# Mutations in a nanobody directed at a DUF7508 domain-containing protein

The target is a DUF7508 domain-containing protein from Alphaproteobacteria.

Target sequence: MSGLGIREAWRPFNQEAISELSAVLGVYEIGNSTGETLRIGYAGGRSLFGLRSELVDLLNASVPDGCCFRVECNMQYMSRWKELLMDHVARHGSIPPLNPPEDATNIGQLGQRVRGEQL

Starting nanobody, numbered sequentially like the target: EVQLVESGGGLVQPGGSLRLSCAASGYTFSTSDHGWYRQAPGKGREFVAAIDTLLLTKYADSVKGRFTISRDNSKNTVYLQMNSLRAEDTAVYYCAADIRLGRRELYWGQGTQVTVSS

Folding the sequences together gives this model.
Amino acid sequence: MSGLGIREAWRPFNQEAISELSAVLGVYEIGNSTGETLRIGYAGGRSLFGLRSELVDLLNASVPDGCCFRVECNMQYMSRWKELLMDHVARHGSIPPLNPPEDATNIGQLGQRVRGEQL
Amino acid sequence: EVQLVESGGGLVQPGGSLRLSCAASGYTFSTSDHGWYRQAPGKGREFVAAIDTLLLTKYADSVKGRFTISRDNSKNTVYLQMNSLRAEDTAVYYCAADIRLGRRELYWGQGTQVTVSS
């Protein structure tokens, strides 16, 4: 698999780190303390503060302690989000465990369904 | 039953000032983001200013340095201080709230008229 993931380094998932974000649209990942992806999401045009507010909401929800996050500013956030999800499914066989189950339905049938290896 | 009620609009001379208020109810104000939009006759609704829960502000280029958004969580109220008003600022001003009820969506007040005229 090619390196399609978010390229920023992981940051601690806390209010101080979130407060350093500008009000931009794009995609995010939440990872656990060992760098395994727990959630892949986006913030789109219905949000006044984009990724910043989406991450504040998640921080106030029931996310495990010691998590990290990373973001990518991207105006094509829907396409990029689907790309990240499809890549995750190709590598791991399922969407991230903290994604809403509906996200699996949204990416639908893949050409080569959820194979961890390629011909 | 989200309610946003704008007040403080009126007629003002060029160079004058107004302070708009938006009284909010029916949701948790302190965890929501807020903003102001405006709509002049025959034009689309345009972004003016926003403030988040961590007090980051952003402004349209056309109002930077003249308008100031603020919030008072104890009063469930958002303010827009408008200074150095110009004829081009004439519009209906709408309060907006960015509230997560399942998913984030914008909710709107009914608007208050601001008219800048000699």
């Amino acid at each position: 698999m090619s390196g399609l993931g978010i390229r920023e380094a992981w940051r601690p998932f806390n209010q101080e780190a979130i407060s350093e974000l500008s009000a931009v649209l794009g995609v995010y990942e939440i990872g656990n303390s060992t760098g395994e992806t727990l959630r892949i999401g986006y913030a789109g045009g219905r949000s006044l503060f984009g990724l910043r507010s989406e991450l504040v909401d998640l921080l106030n929800a029931s996310v495990p302690d010691g998590c990290c996050f990373r973001v990518e500013c991207n105006m094509q956030y829907m396409s990029r989000w689907k790309e990240l999800l499809m890549d995750h499914v190709a590598r791991h066989g399922s969407i991230p465990p903290l994604n809403p189950p509906e996200d699996a339905t949204n990416i639908g049938q893949l050409g080569q369904r959820v194979r961890g290896e390629q011909l | 039953e989200v309610q946003l009620v704008e007040s403080g609009g009126g007629l003002v001379q060029p160079g004058g000032s107004l302070r708009l208020s938006c009284a909010a109810s029916g949701y948790t104000f302190s965890t929501s983001d807020h903003g102001w939009y405006r709509q002049a006759p025959g034009k689309g609704r345009e972004f003016v200013a926003a403030i988040d829960t961590l007090l980051l502000t952003k402004y349209a280029d056309s109002v930077k340095g003249r308008f100031t958004i603020s919030r008072d969580n104890s009063k469930n109220t958002v303010y827009l201080q408008m200074n150095s008003l110009r004829a081009e600022d004439t519009a209906v001003y709408y309060c907006a709230a960015d509230i997560r009820l399942g998913r984030r969506e914008l909710y709107w007040g009914q608007g208050t008229q601001v008219t800048v005229s000699s």

All structures and outcomes are computed, from evaluation of predicted interfaces, and none is measured.

## I51L + D98E + L106Q

The variant I51L + D98E + L106Q is about level with the starting design in the prediction. In CDR3, Glu98 keeps the hydrogen bond of Asp98 to the backbone of target Leu48 and adds one to Ser47 in the same loop. Gln106 trades packing on Leu48 for a hydrogen bond to the target's Arg46 backbone, while CDR2 position 51 still only grazes target Phe49. Binder Asp33 and Tyr37 also lose their packing on Leu48, so polar gains may offset hydrophobic losses. The starting design remains the incumbent.

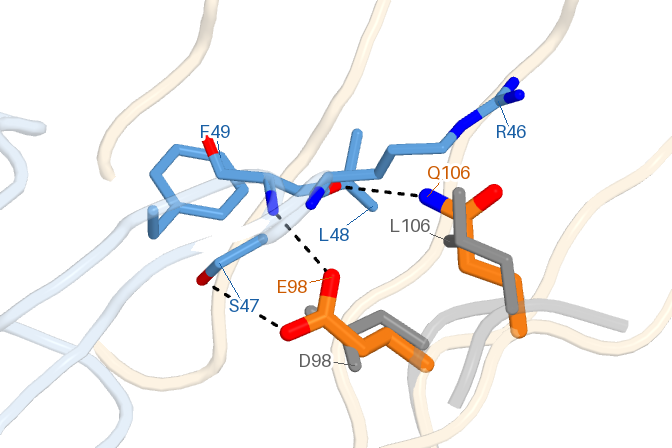
D98E and L106Q beside target Arg46, Ser47, Leu48 and Phe49, with old side chains gray, new ones orange and target residues blue. In every panel, a dashed line is a polar contact in that particular model; the discussion ignores those that don't recur across predictions.

## L56I

With L56I, the modelled interface deteriorates. Leu56 in CDR2 rests against both Phe49 and Arg52 of the target, whereas Ile56 reaches only Arg52. Isoleucine branches closer to the backbone, which probably keeps it off the aromatic ring. Leu56 stays.

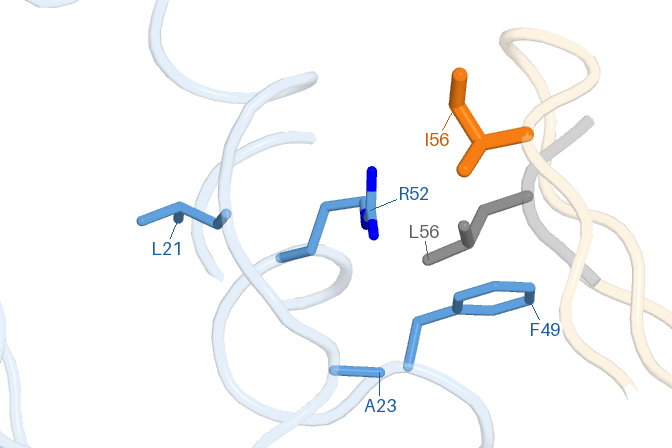
L56I with target Leu21, Ala23, Phe49 and Arg52.

## D98N

D98N comes out ahead in the prediction and becomes the incumbent. Asn98 preserves the hydrogen bond and packing with target Leu48, adds a hydrogen bond to the Arg46 backbone and lies against Ser47. An amide can donate hydrogen bonds as well as accept them, so it plausibly suits this stretch of backbone better than a carboxylate. Elsewhere, binder Asp52 gains packing on target Arg52, and binder Asp33 loses it on Leu48.

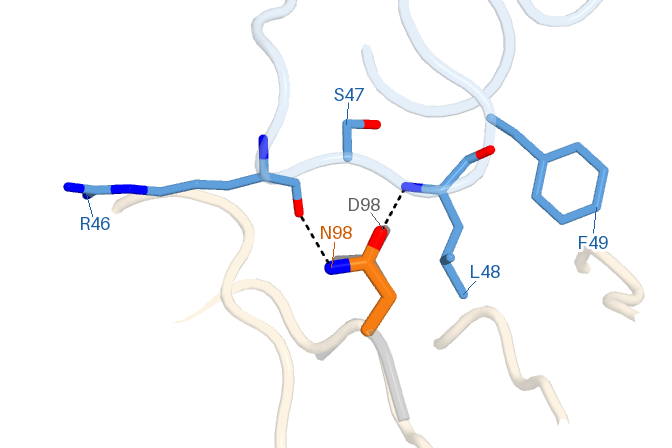
D98N beside the target loop from Arg46 to Phe49.

## D52E

Computed binding goes down with D52E. The longer CDR2 side chain retains the salt bridge to target Arg52 and the contact with Phe49, but no longer packs on the arginine. Nearby binder Leu54 also comes away from target Ser19 and Arg52. The extra methylene appears to disturb the local fit, and Asp52 is kept.

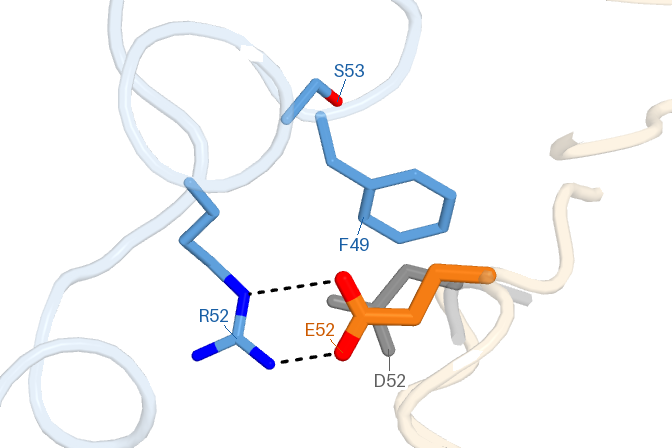
D52E with target Phe49, Arg52 and Ser53.

## D52L + K58I + R103Y

D52L + K58I + R103Y is far inferior by the score and is discarded. The variant has no reliable docked position. Leucine cannot form the salt bridge of binder Asp52, and an isoleucine side chain cannot replace the hydrogen bond from CDR2 Lys58 to the target's Leu48 backbone. Arg103 in CDR3 has no stable target contact in the incumbent. The CDR2 mutations are thus the likelier causes, though neither is isolated.

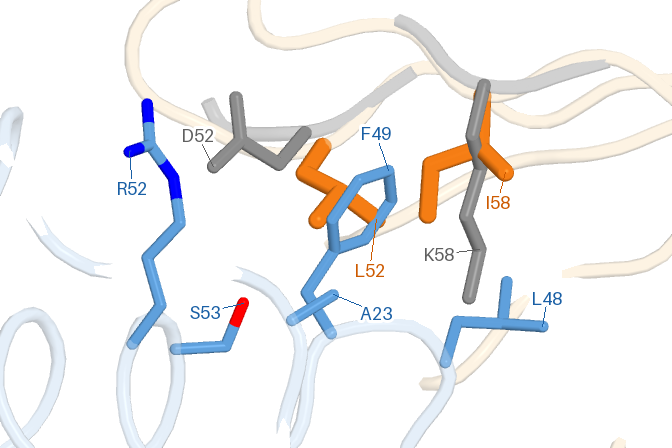
D52L and K58I, laid onto the incumbent's pose, with target Ala23, Leu48, Phe49, Arg52 and Ser53.

## K58R

K58R leaves computed binding essentially unchanged, and the incumbent stands. Like lysine, Arg58 donates a hydrogen bond to the backbone of target Leu48 and lies against Phe49. It also reaches target Ala23, without evident benefit. Either long, basic side chain seems to serve.

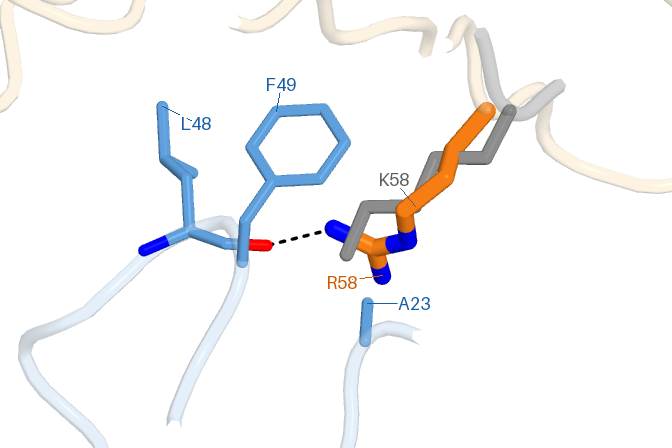
K58R with target Ala23, Leu48 and Phe49.

## I51V

The score hardly separates I51V from the incumbent. Both isoleucine and valine merely brush target Phe49, so the missing methyl group presumably costs little. The binder keeps Ile51.

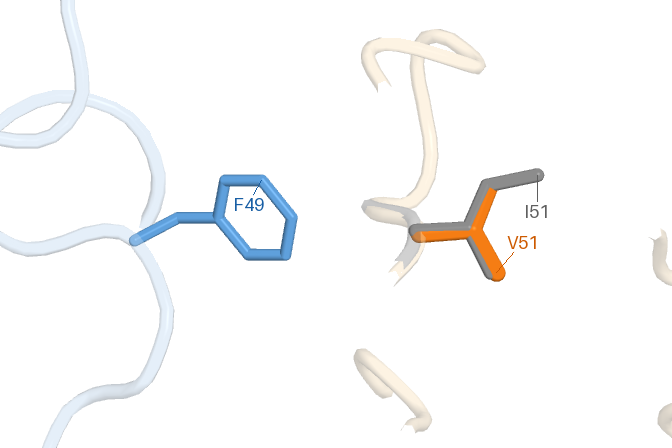
I51V beside target Phe49.

## L54E

The modelled interface deteriorates sharply with L54E. Leu54 in CDR2 nestles among the target's helical residues Gln15, Ser19, Arg52 and Val56, but Glu54 retains only a marginal contact with Gln15. It forms no salt bridge with Arg52, and binder Asp52 loses its packing on that arginine. This site appears to need a close nonpolar fit, so Leu54 is retained.

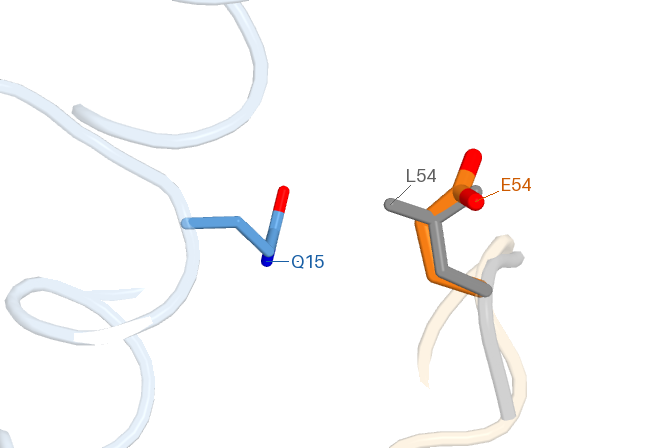
L54E near target Gln15, with the old binder laid onto the new pose.

## T31R + K58R + L101R

Computed binding goes up with T31R + K58R + L101R, and all three mutations join D98N in the incumbent. In CDR1, Thr31 lightly touches target Asp57, and Arg31 skims both Asp57 and Asn60. Arg58 repeats the lysine's contacts, CDR3 position 101 has no persistent contact before or after, and binder Asp52 loses packing on target Arg52.

These contacts do not explain the gain. Added positive charge near target Glu54 and Asp57 may help. K58R alone makes little difference, but the contributions within this combination cannot be separated.

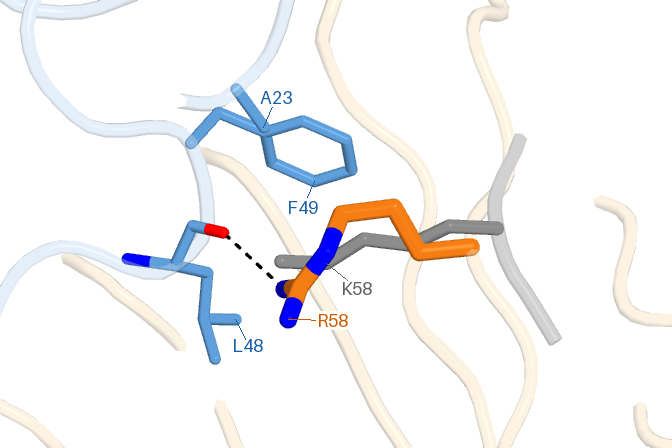
K58R with target Ala23, Leu48 and Phe49.

## D52E in the arginine-enriched background

In this background, D52E falls far behind in the prediction and is again rejected. Glu52 keeps both the salt bridge to target Arg52 and the packing on Phe49, while binder Asp33 and Ala50 gain contact with Leu48. The contacts do not account for so large a loss, but both tests suggest that the length of the acid matters.

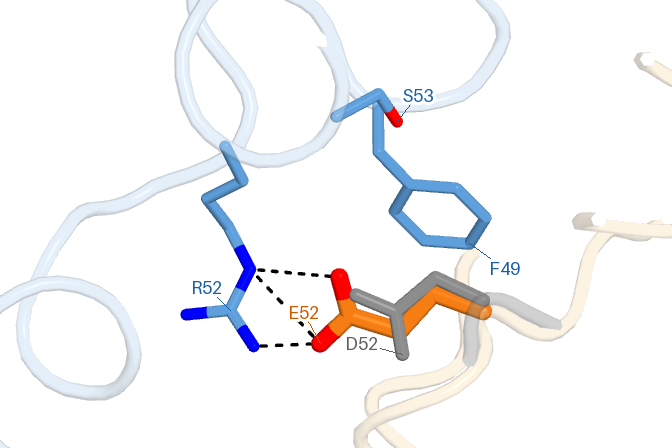
D52E beside target Phe49, Arg52 and Ser53.

## G35L + D52Q + E105D

G35L + D52Q + E105D sends computed binding steeply down, and no dependable binding mode emerges. Leucine adds bulk in CDR1 where Gly35 just meets target Leu48. Glutamine removes the charge that pairs with target Arg52, and aspartate shortens the CDR3 side chain that forms a salt bridge with target Arg46. Any of these could be responsible, and none is kept.

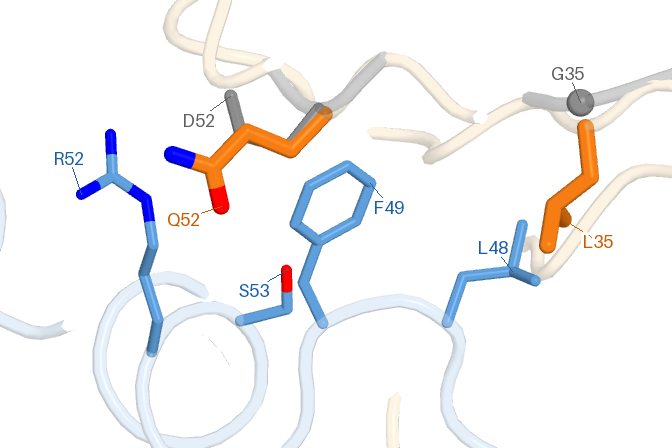
D52Q and G35L, laid onto the incumbent's pose, with target Leu48, Phe49, Arg52 and Ser53.

## R31S + D33T + L106D

By the score, R31S + D33T + L106D is greatly inferior to the incumbent. In CDR1, Ser31 packs on target Asn60, and Thr33 gains contact with Leu48 but lacks the hydrogen bond from Asp33 to target Ser53. Asp106 gives up the leucine's packing on target Leu48. Binder Tyr37 also leaves Leu48, and Asn98 loses its hydrogen bond to that residue and its packing on Ser47.

Binder Arg104 makes new contacts with target Arg46, Ser47 and Glu54, but these do not compensate. A looser hold around Leu48 is a plausible cause, although no single mutation can be blamed. The variant is dropped.

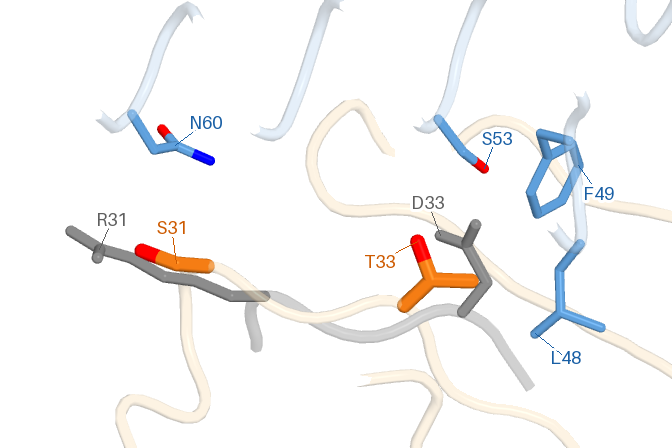
D33T and R31S with target Leu48, Phe49, Ser53 and Asn60.

## L56F + R58K + N98D

L56F + R58K + N98D comes out behind in the prediction and is not adopted. Phe56 and Lys58 keep the contacts of the residues they replace. Asp98 loses the hydrogen bond to the target's Arg46 backbone and the packing on Ser47. Also in CDR3, Arg103 loses the hydrogen bond and packing it has in the incumbent with Tyr42, on a target strand. The earlier D98N result points to the reversion at 98 as a contributor, though Phe56 may share the cost.

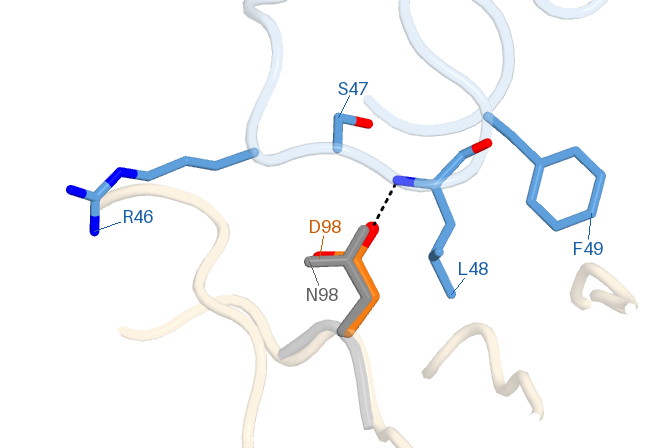
N98D beside target Arg46, Ser47, Leu48 and Phe49.

## H34L

H34L is inferior by the score, so His34 remains. Either residue at this CDR1 position has only a glancing contact with target Leu48, and binder Asp33 and Arg104 even gain packing on target Leu48 and Ser53, respectively. The contacts leave the loss unexplained, and an effect on CDR1 conformation is one possibility.

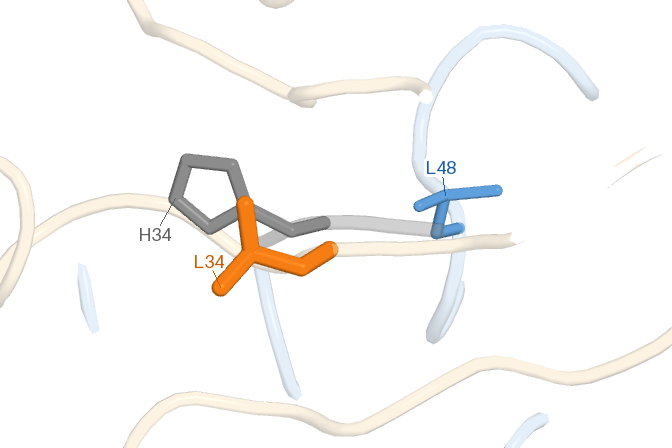
H34L near target Leu48.

## D33W + N98S + R104G

With D33W + N98S + R104G, the modelled interface deteriorates severely, and the binder cannot be placed with confidence. Bulky tryptophan replaces the aspartate that hydrogen-bonds to target Ser53. Serine may be too short to reproduce the backbone bonds of Asn98, and glycine eliminates the salt bridge from Arg104 to target Asp57. The individual effects are unresolved, and the incumbent is unchanged.

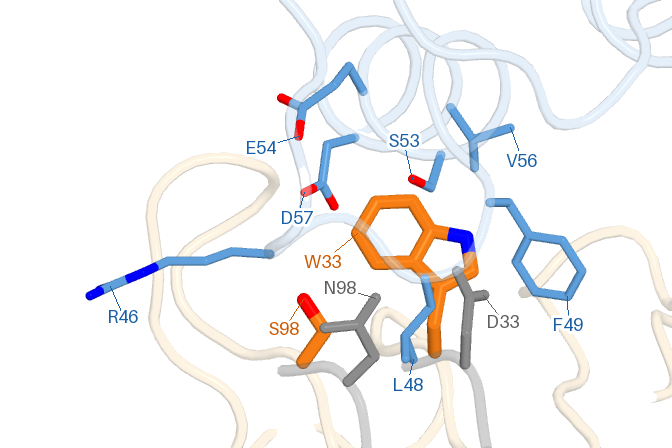
D33W and N98S, laid onto the incumbent's pose, with target Arg46, Leu48, Phe49, Ser53 and Asp57.

## L54F

Computed binding drops substantially with L54F, which is not carried forward. Phe54 still meets target Gln15 and Val56 but loses the leucine's contacts with Ser19 and Arg52. A new salt bridge between binder Arg103 and target Asp103 does not make up for this. Together with L54E, the result suggests that this site selects for shape as well as nonpolar character.

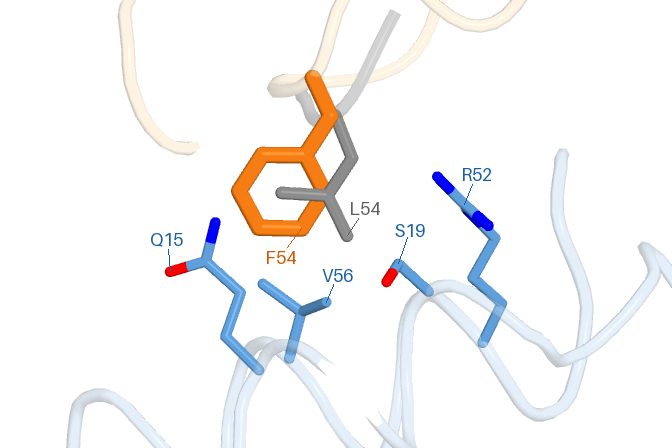
L54F with target Gln15, Ser19, Arg52 and Val56.

## Final design

The best design overall carries T31R + K58R + D98N + L101R. It comes out far ahead of the starting nanobody in the prediction, and its interface is modelled with confidence.

Final sequence: EVQLVESGGGLVQPGGSLRLSCAASGYTFSRSDHGWYRQAPGKGREFVAAIDTLLLTRYADSVKGRFTISRDNSKNTVYLQMNSLRAEDTAVYYCAANIRRGRRELYWGQGTQVTVSS

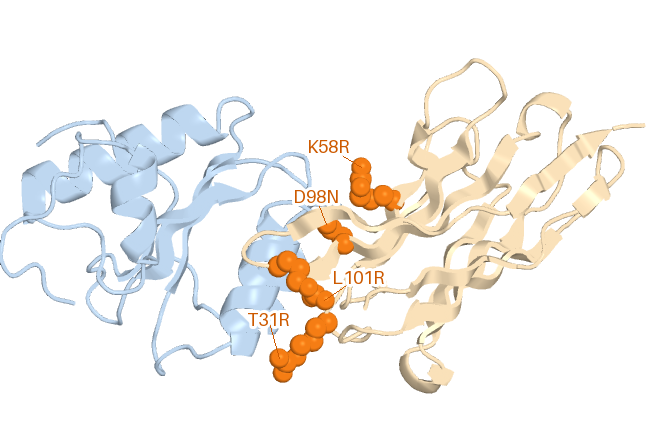
The whole final complex, with the target pale blue, the binder pale orange and side chains that differ from the start as orange spheres.

## What the predictions favor

The predictions favor a binder that encloses the target's Leu48 and Phe49. Binder Tyr37 and Leu106 cover Leu48, while Ala50 and Leu56 lie against Phe49. The backbone of this target loop suits hydrogen-bond donors, namely asparagine at binder position 98 and lysine or arginine at 58.

Along the target's helices, the preferred binder residues are leucine at 54 and a short acid at 52, paired with target Arg52. Binder Asp33 bonds to target Ser53, Arg100 and Arg104 engage the acidic patch of Glu54 and Asp57, and Glu105 pairs with target Arg46, although none of these is tested alone. Added arginines at binder positions 31 and 101 are favored as part of a combination, and position 51 tolerates conservative changes.

The single mutations to avoid in the binder are glutamate at 52, glutamate or phenylalanine at 54, isoleucine at 56 and leucine at 34. Combinations that remove Asp33 or Asp52 also fare very poorly in the predictions.